# Side-chain requirements of a nanobody against 8-oxo-dGTP diphosphatase

The surface of bacterial 8-oxo-dGTP diphosphatase covered by this nanobody consists of strands, loops and a short helical stretch, and mixes hydrophobic, aromatic and charged side chains. All structures and binding effects here are model predictions, and experiments might show otherwise.

Target sequence: MRRKIRVVGAMIERDGKYLITQRPARASLPLLWEFPGGRVEPGETDEEALARELSEEMGIEVAVGPRVIHVEHAYESYDIDFCVYRCRHVDGVIQHQGVNDHRWVSPHELDDYEFPAADEKTIAKLLGL

Starting nanobody: QVQLVESGGGVVQPGRSLRLSCAASGSISGIKIIGWYRQAPGKQRELVASIITKRGIINYADSVKGRFTISRDNSKNTMYLQMNSLKPEDTAVYYCYALNGEYPPYGLPSDGDYWGQGTQVTVSS

Co-folded model of the target and the binder:
């Protein structure tokens, strides 16, 4: 039986652009880009996990809104259950505490980046594809 | 299956250069990321440079920017690391790396990681 890992991502929009973050240089798969988010820990709701991840990664506070995308994806040894929530940046200046960099990118600019397969599915749903 | 074979390591004086090579073979059409990592004694393995094969995006660790250059020759399925202005802190075992297939977000385990056996680079006077 393959385990299923719960992950959450944030869709944070500003002026028609979306926030993406670059993985830290010392982390696994370093310097790759992804939507902000992370793994849901035991005992957390999705909203709690997102708030924690965004605070840890960038020192920001967000209002977690509705789930807008739900993606399941199979990797070789496990599946992920990926829920993406619309979030609004409510406090804090983005710091690079748990990320190497961040960017605000327009929808057409997303194709300039390589994303994890689950994130590519999220992008496709976002763009109506 | 991906096989990676490194060459080009050695002992050099500070300020000198070395060029590492990594030849890839096997089922290589699905490679998404190629690169070099290094591990100094008592330290964690760290990324040195990578190429994301989609669009050819290159990343460097801050400690090597301006001194090291990663490149590839697709006709030979070979990747190179040109290491200029070498410093004692560059002393490490250098590993060729490839990620074959899809990869997960958020640091989740990857199943498609392939590593070379490593080549020693020693920078000392």
């Amino acid at each position: 039986m393959r385990r299923k890992i719960r992950v959450v991502g944030a869709m944070i929009e500003r002026d028609g652009k979306y926030l993406i973050t670059q993985r830290p240089a010392r982390a696994s798969l370093p310097l790759l880009w992804e939507f902000p988010g992370g793994r849901v820990e035991p005992g957390e709701t999705d909203e709690e996990a997102l708030a924690r991840e965004l605070s840890e990664e960038m020192g920001i506070e967000v209002a977690v809104g509705p789930r807008v995308i739900h993606v399941e994806h199979a990797y070789e040894s496990y599946d992920i259950d990926f829920c993406v929530y619309r979030c609004r940046h409510v406090d804090g200046v983005i710091q690079h505490q748990g990320v190497n960099d961040h960017r605000w990118v327009s929808p057409h600019e997303l194709d300039d980046y390589e994303f994890p397969a689950a994130d590519e599915k999220t992008i496709a749903k976002l763009l109506g594809l | 299956q991906v096989q990676l074979v490194e060459s080009g390591g050695g002992v050099v004086q500070p300020g000198r250069s070395l060029r590492l090579s990594c030849a890839a073979s096997g089922s290589i059409s699905g490679i998404k990321i190629i690169g070099w990592y290094r591990q100094a004694p008592g330290k964690q393995r760290e990324l040195v440079a990578s190429i994301i094969t989609k669009r050819g995006i290159i990343n460097y660790a801050d400690s090597v920017k301006g001194r090291f250059t990663i490149s590839r020759d697709n006709s030979k399925n070979t990747m190179y690391l040109q290491m200029n202005s070498l410093k004692p802190e560059d002393t490490a075992v250098y590993y060729c790396y490839a990620l074959n297939g899809e990869y997960p977000p958020y640091g989740l385990p990857s199943d498609g990681d392939y590593w070379g056996q490593g080549t020693q680079v020693t920078v000392s006077s």

Numbering runs sequentially along each chain, without an antibody scheme. Mutations are always in the binder, and each mutant is compared with the reference, the best design up to that point.

## 1. K54R, E102Y and Y103D

Upon mutation to R54 in CDR2 and Y102 and D103 in CDR3, the complex is predicted to form less readily. Binder R54 keeps a salt bridge to target D111, while Y102 packs on target H73 without the former hydrogen bond. Binder D103 gives up the ring's packing on target L29, L32, E114 and F115. A carboxylate plausibly suits this largely hydrophobic patch poorly, although no mutation is isolated.

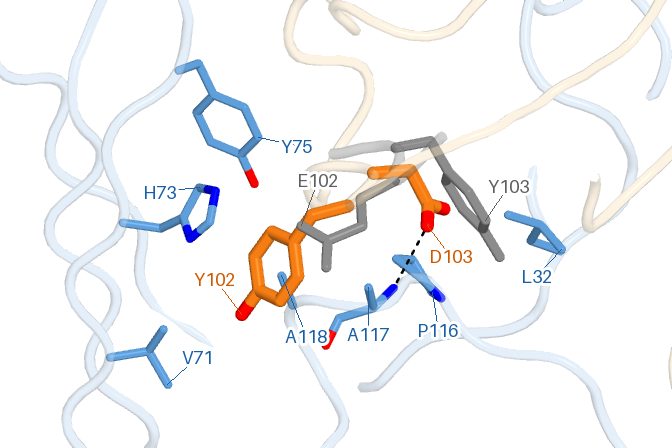
Y103D and E102Y near target L32, H73, Y75 and P116, with old side chains gray, new ones orange and target residues blue. Dashes in these pictures mark polar contacts in a single prediction; the discussion ignores those that don't recur across predictions.

## 2. Y106I

The binder is changed by Y106I in CDR3, and a large impairment of binding is predicted. The tyrosine lies against target V7, E34, P36, G37, G38 and F82 and hydrogen-bonds to the F35 backbone. Isoleucine keeps only the E34 contacts and shifts toward target R23, P24 and A27. A flat ring with a hydroxyl probably fits this glycine-lined pocket in a way a branched aliphatic cannot.

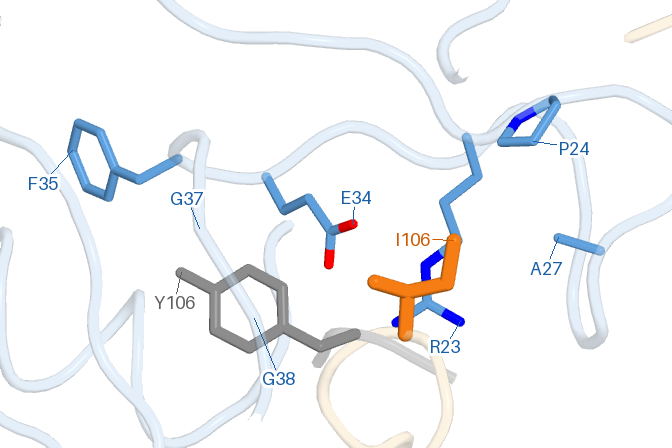
Y106I with target R23, P24, A27, E34, F35, G37 and G38.

## 3. Y103F, Y106M and L108I

Together, Y103F, Y106M and L108I in CDR3 render the binder less sticky toward the target in the model. Binder F103 preserves the tyrosine's packing but not its hydrogen bonds, and I108 adds contacts with target V7 and I80. Binder M106 moves toward target R23, as isoleucine did, so the vacated pocket is a likely cause.

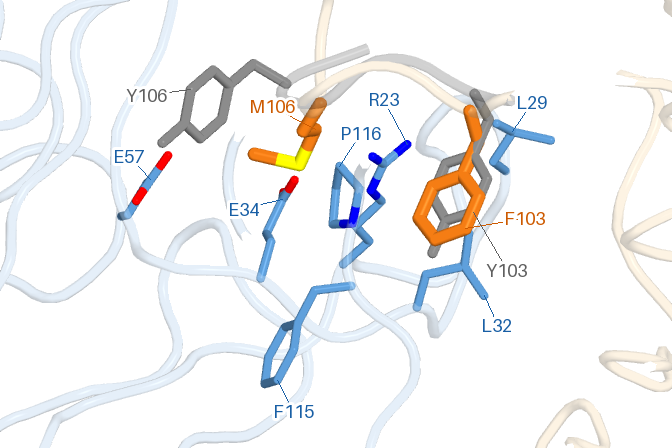
Y103F and Y106M with target R23, L29, L32, E34, F115 and P116.

## 4. E102A

The E102A mutant should bind the target less avidly than the reference. This CDR3 glutamate hydrogen-bonds to target H73 and packs on Y75 and A117. Alanine loses the bond and scarcely reaches the other two, suggesting that the position needs both length and a polar tip.

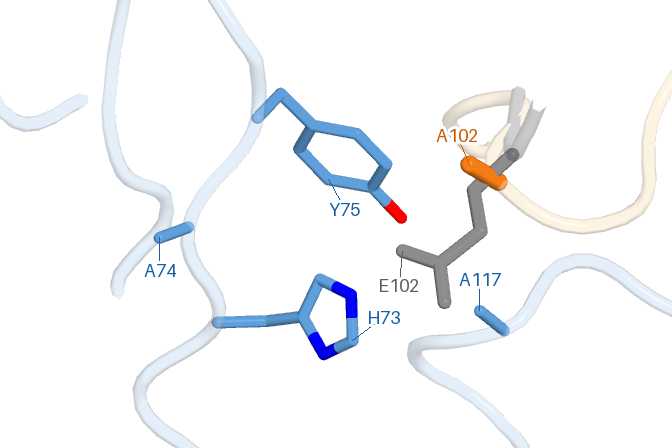
E102A with target H73, A74, Y75 and A117.

## 5. G107S and L108A

Upon introduction of G107S and L108A in CDR3, the complex is expected to form less readily. Position 107 only grazes the target as either glycine or serine. Binder L108 rests on target I5, R39 and Y78, of which alanine retains just Y78. Lost hydrophobic packing is the simplest reading, though serine may also constrain the loop.

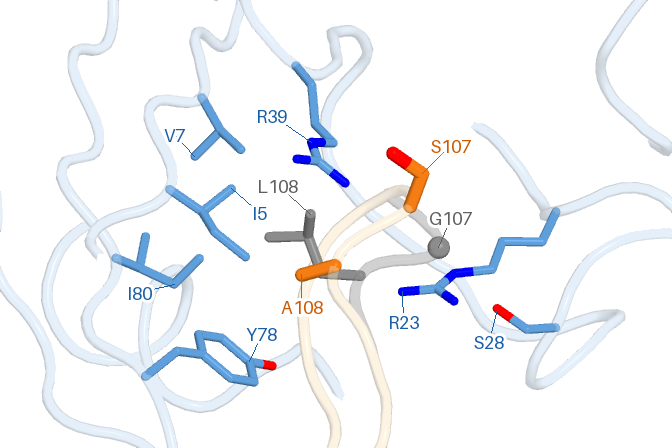
L108A and G107S with target I5, R23, R39 and Y78.

## 6. I52V, K54R and Y103F

The binder is changed by I52V and K54R in CDR2 and Y103F in CDR3. Enhanced binding is predicted, and this mutant becomes the reference. Binder V52 keeps target E114 but releases L32, R54 loses the lysine's salt bridges to target D111 and E120, and F103 packs as before without hydrogen bonds. Nearby, binder R55 gains a salt bridge to target E114, and binder I57 meets target Y113. With so much lost, the contacts do not readily explain the gain.

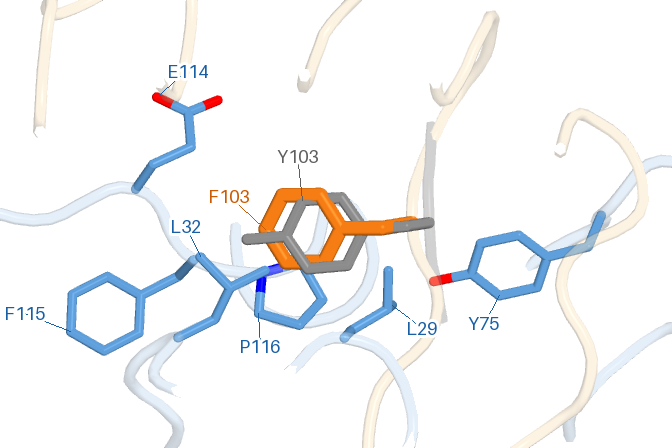
Y103F with target L29, L32, Y75, E114, F115 and P116.

## 7. I57L, P104A and Y106L

I57L in CDR2, with P104A and Y106L in CDR3, is predicted to leave the binder far less sticky toward the target. Binder L57 disengages from target Y113 and E114, and A104 loses target L29. Binder L106 still reaches target G37 and G38 but misses V7, P36, F82 and the F35 backbone. An underfilled pocket probably contributes, perhaps along with the loss of proline's rigidity.

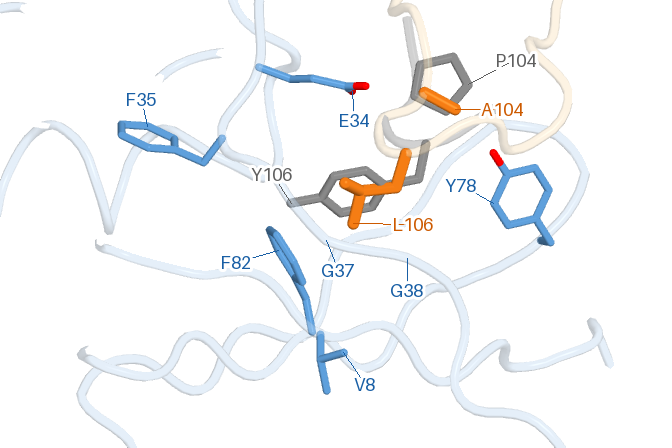
Y106L and P104A with target E34, F35, G37, G38 and F82.

## 8. F103Y and G107W

The CDR3 mutant carrying F103Y and G107W should bind far less avidly than the reference. Binder Y103 keeps the ring's packing and adds hydrogen bonds to the backbone of target E114 and F115. Binder W107, replacing a glycine with little contact, occupies target V7, G37 and G38, while binder Y106 loses its packing on V7 and E34. The tryptophan appears to compete for the tyrosine's pocket, although it is not tested alone.

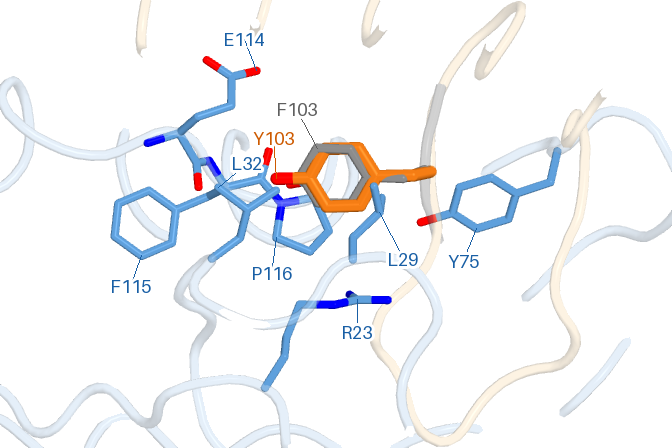
F103Y with target L29, L32, E114, F115 and P116.

## 9. R55I

Upon mutation of CDR2 R55 to isoleucine, the complex is predicted to form more readily, and the mutant becomes the reference. The arginine formed salt bridges with target D111 and E114, whereas isoleucine packs on target Y113. Binder R54 now takes over the salt bridge and backbone hydrogen bond to target D111. One arginine may suffice for this acidic patch, leaving its neighbor better used for nonpolar contact.

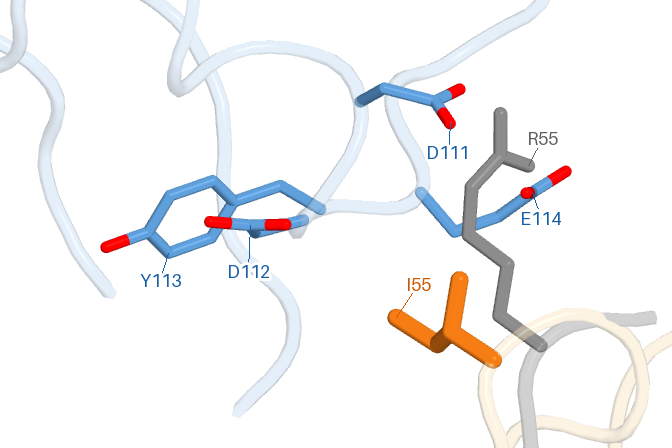
R55I with target D111, D112, Y113 and E114.

## 10. L99M and D111Y

The binder is changed by L99M and D111Y in CDR3, with a predicted impairment of binding. Methionine loses the leucine's marginal contact with target L29. Binder D111 hydrogen-bonds to the target's S77 side chain and to the backbone of E76 and S77, whereas tyrosine merely packs on E76, S77 and Y78. Those bonds seem to outweigh relief from the like charge of target E76, though L99M may contribute.

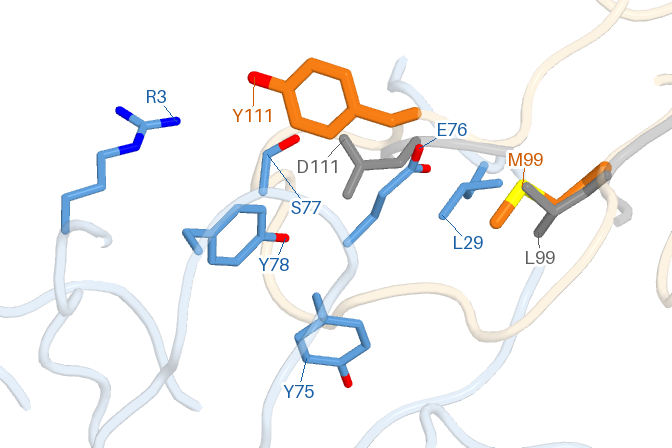
D111Y and L99M with target L29, E76, S77 and Y78.

## 11. I57T and F103I

I57T in CDR2 and F103I in CDR3 render the binder stickier in the prediction, and both pass into the reference. Position 57 has no persistent target contact before or after. Binder I103 covers less than the ring did, keeping target L32 and P116, but retains a backbone hydrogen bond to target Y75 and adds one to A117. Binder L99 now packs on target L29. The smaller side chain may seat the main chain better, but the credit cannot be divided.

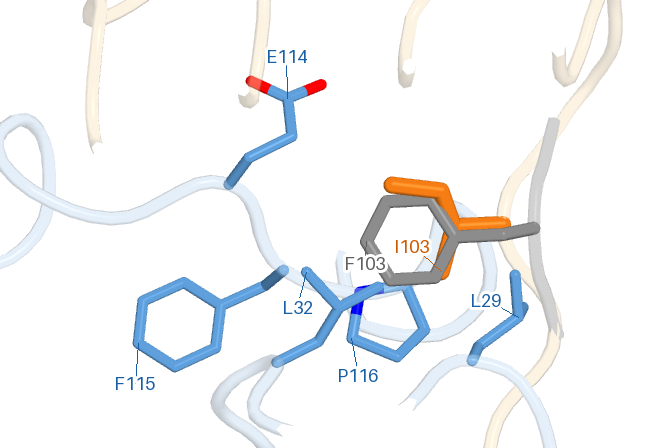
F103I with target L29, L32, E114, F115 and P116.

## 12. E102F, Y106D and P109T

The CDR3 mutant with E102F, Y106D and P109T should bind far less avidly than the reference. Its placement is too uncertain for new contacts to be read. The replaced residues had engaged target H73, the pocket around G37, and Y78, respectively. An aspartate near target E34 could be repelled, but this is conjecture.

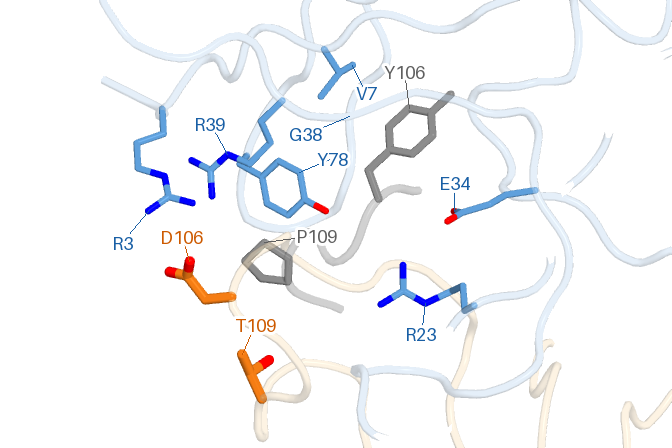
Y106D and P109T, with the mutant laid onto the earlier design's pose, near target V7, E34, G38 and Y78.

## 13. Y106R, P109Y and D111E

Upon introduction of Y106R, P109Y and D111E in CDR3, the complex is expected to form less readily. Binder R106 leaves the tyrosine's pocket and forms salt bridges with target E34 and E57. Binder Y109 keeps the proline's contacts with target Y78 and adds a hydrogen bond to S77, while E111 preserves the aspartate's hydrogen bonds. The new salt bridges apparently do not replace the ring's fit, though Y109 could also carry a cost.

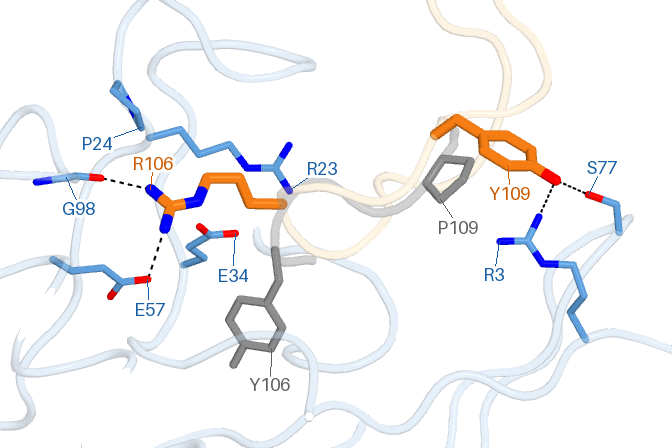
Y106R and P109Y with target R23, E34, E57 and S77.

## 14. D111E

The binder is changed by D111E alone, with essentially no net effect on predicted binding, so the reference stands. Glutamate keeps the hydrogen bonds to target E76 and S77, remains near the charge of E76, and adds contact with Y78. Either carboxylate seems adequate, which points to the other mutations in the preceding mutant.

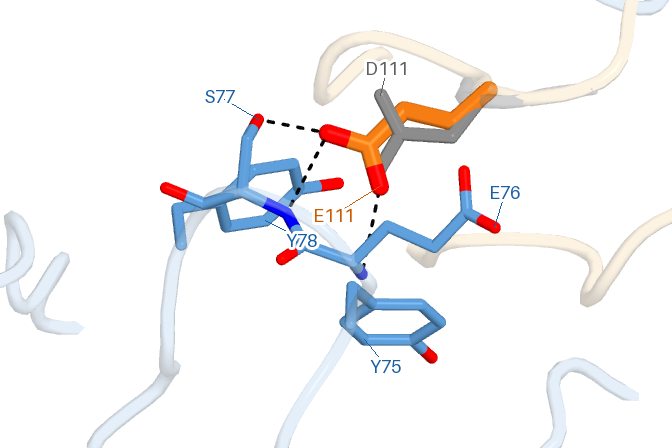
D111E with target Y75, E76, S77 and Y78.

## 15. V52R, Y106H and L108V

V52R in CDR2, with Y106H and L108V in CDR3, makes the modelled binder far less sticky toward the target. Binder R52 gains a salt bridge to target E114, but binder R54 loses its bonds to target D111. Binder H106 packs only on target R23 and E34, and V108 trades target R39 for I80. The histidine's failure to fill the pocket is a likely contributor, suggesting that aromaticity alone is insufficient.

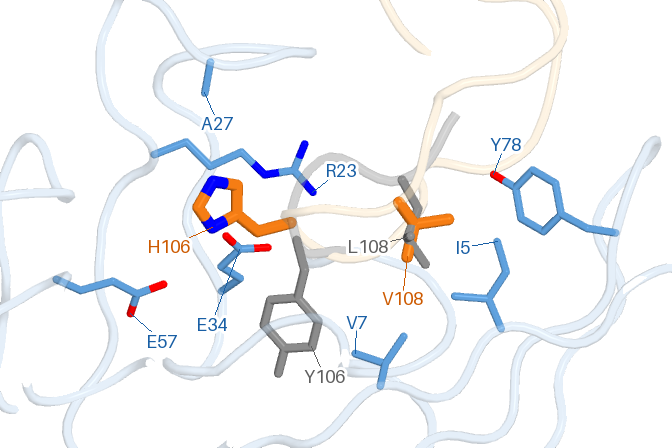
Y106H and L108V with target I5, R23, E34 and Y78.

## What the target favors

The best design is mutant 11, which differs from the start by I52V, K54R, R55I, I57T and Y103I. It is predicted to bind far better than the starting nanobody, with a confidently modelled interface.

Final nanobody: QVQLVESGGGVVQPGRSLRLSCAASGSISGIKIIGWYRQAPGKQRELVASIVTRIGTINYADSVKGRFTISRDNSKNTMYLQMNSLKPEDTAVYYCYALNGEIPPYGLPSDGDYWGQGTQVTVSS

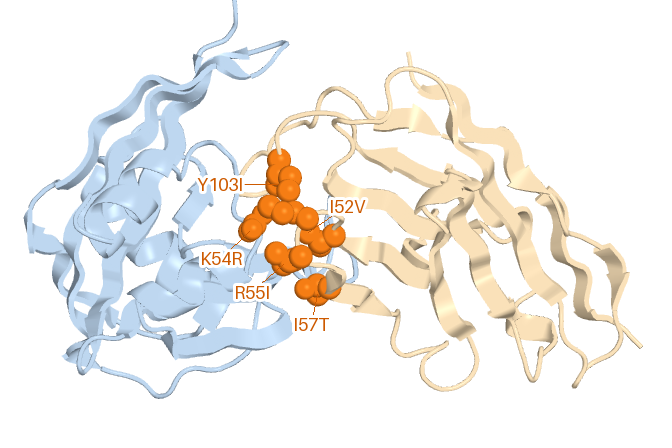
The final complex, with the target pale blue, the binder pale orange and side chains that differ from the start as orange spheres.

The predictions favor an interface carried by CDR3, above all by tyrosine at binder position 106, lying on target G37 and G38 and hydrogen-bonded to the F35 backbone. Every mutant replacing it fares worse, although only isoleucine is tested alone. They also favor glutamate at 102 for target H73 and either carboxylate at 111 for the target's E76–S77 loop. Combined mutations give weaker support to a compact hydrophobe at 103 against target L32 and P116, glycine at 107, leucine at 108 against target I5 and Y78, and the prolines at 104 and 109.

In CDR2, the predictions favor arginine at 54 facing target D111 and E114, flanked by valine at 52 and by isoleucine at 55, which packs on target Y113. They argue against shortening 102 or 108, placing a charge at 103 or 106, crowding the tyrosine from 107, and adding further arginines beside the acidic patch.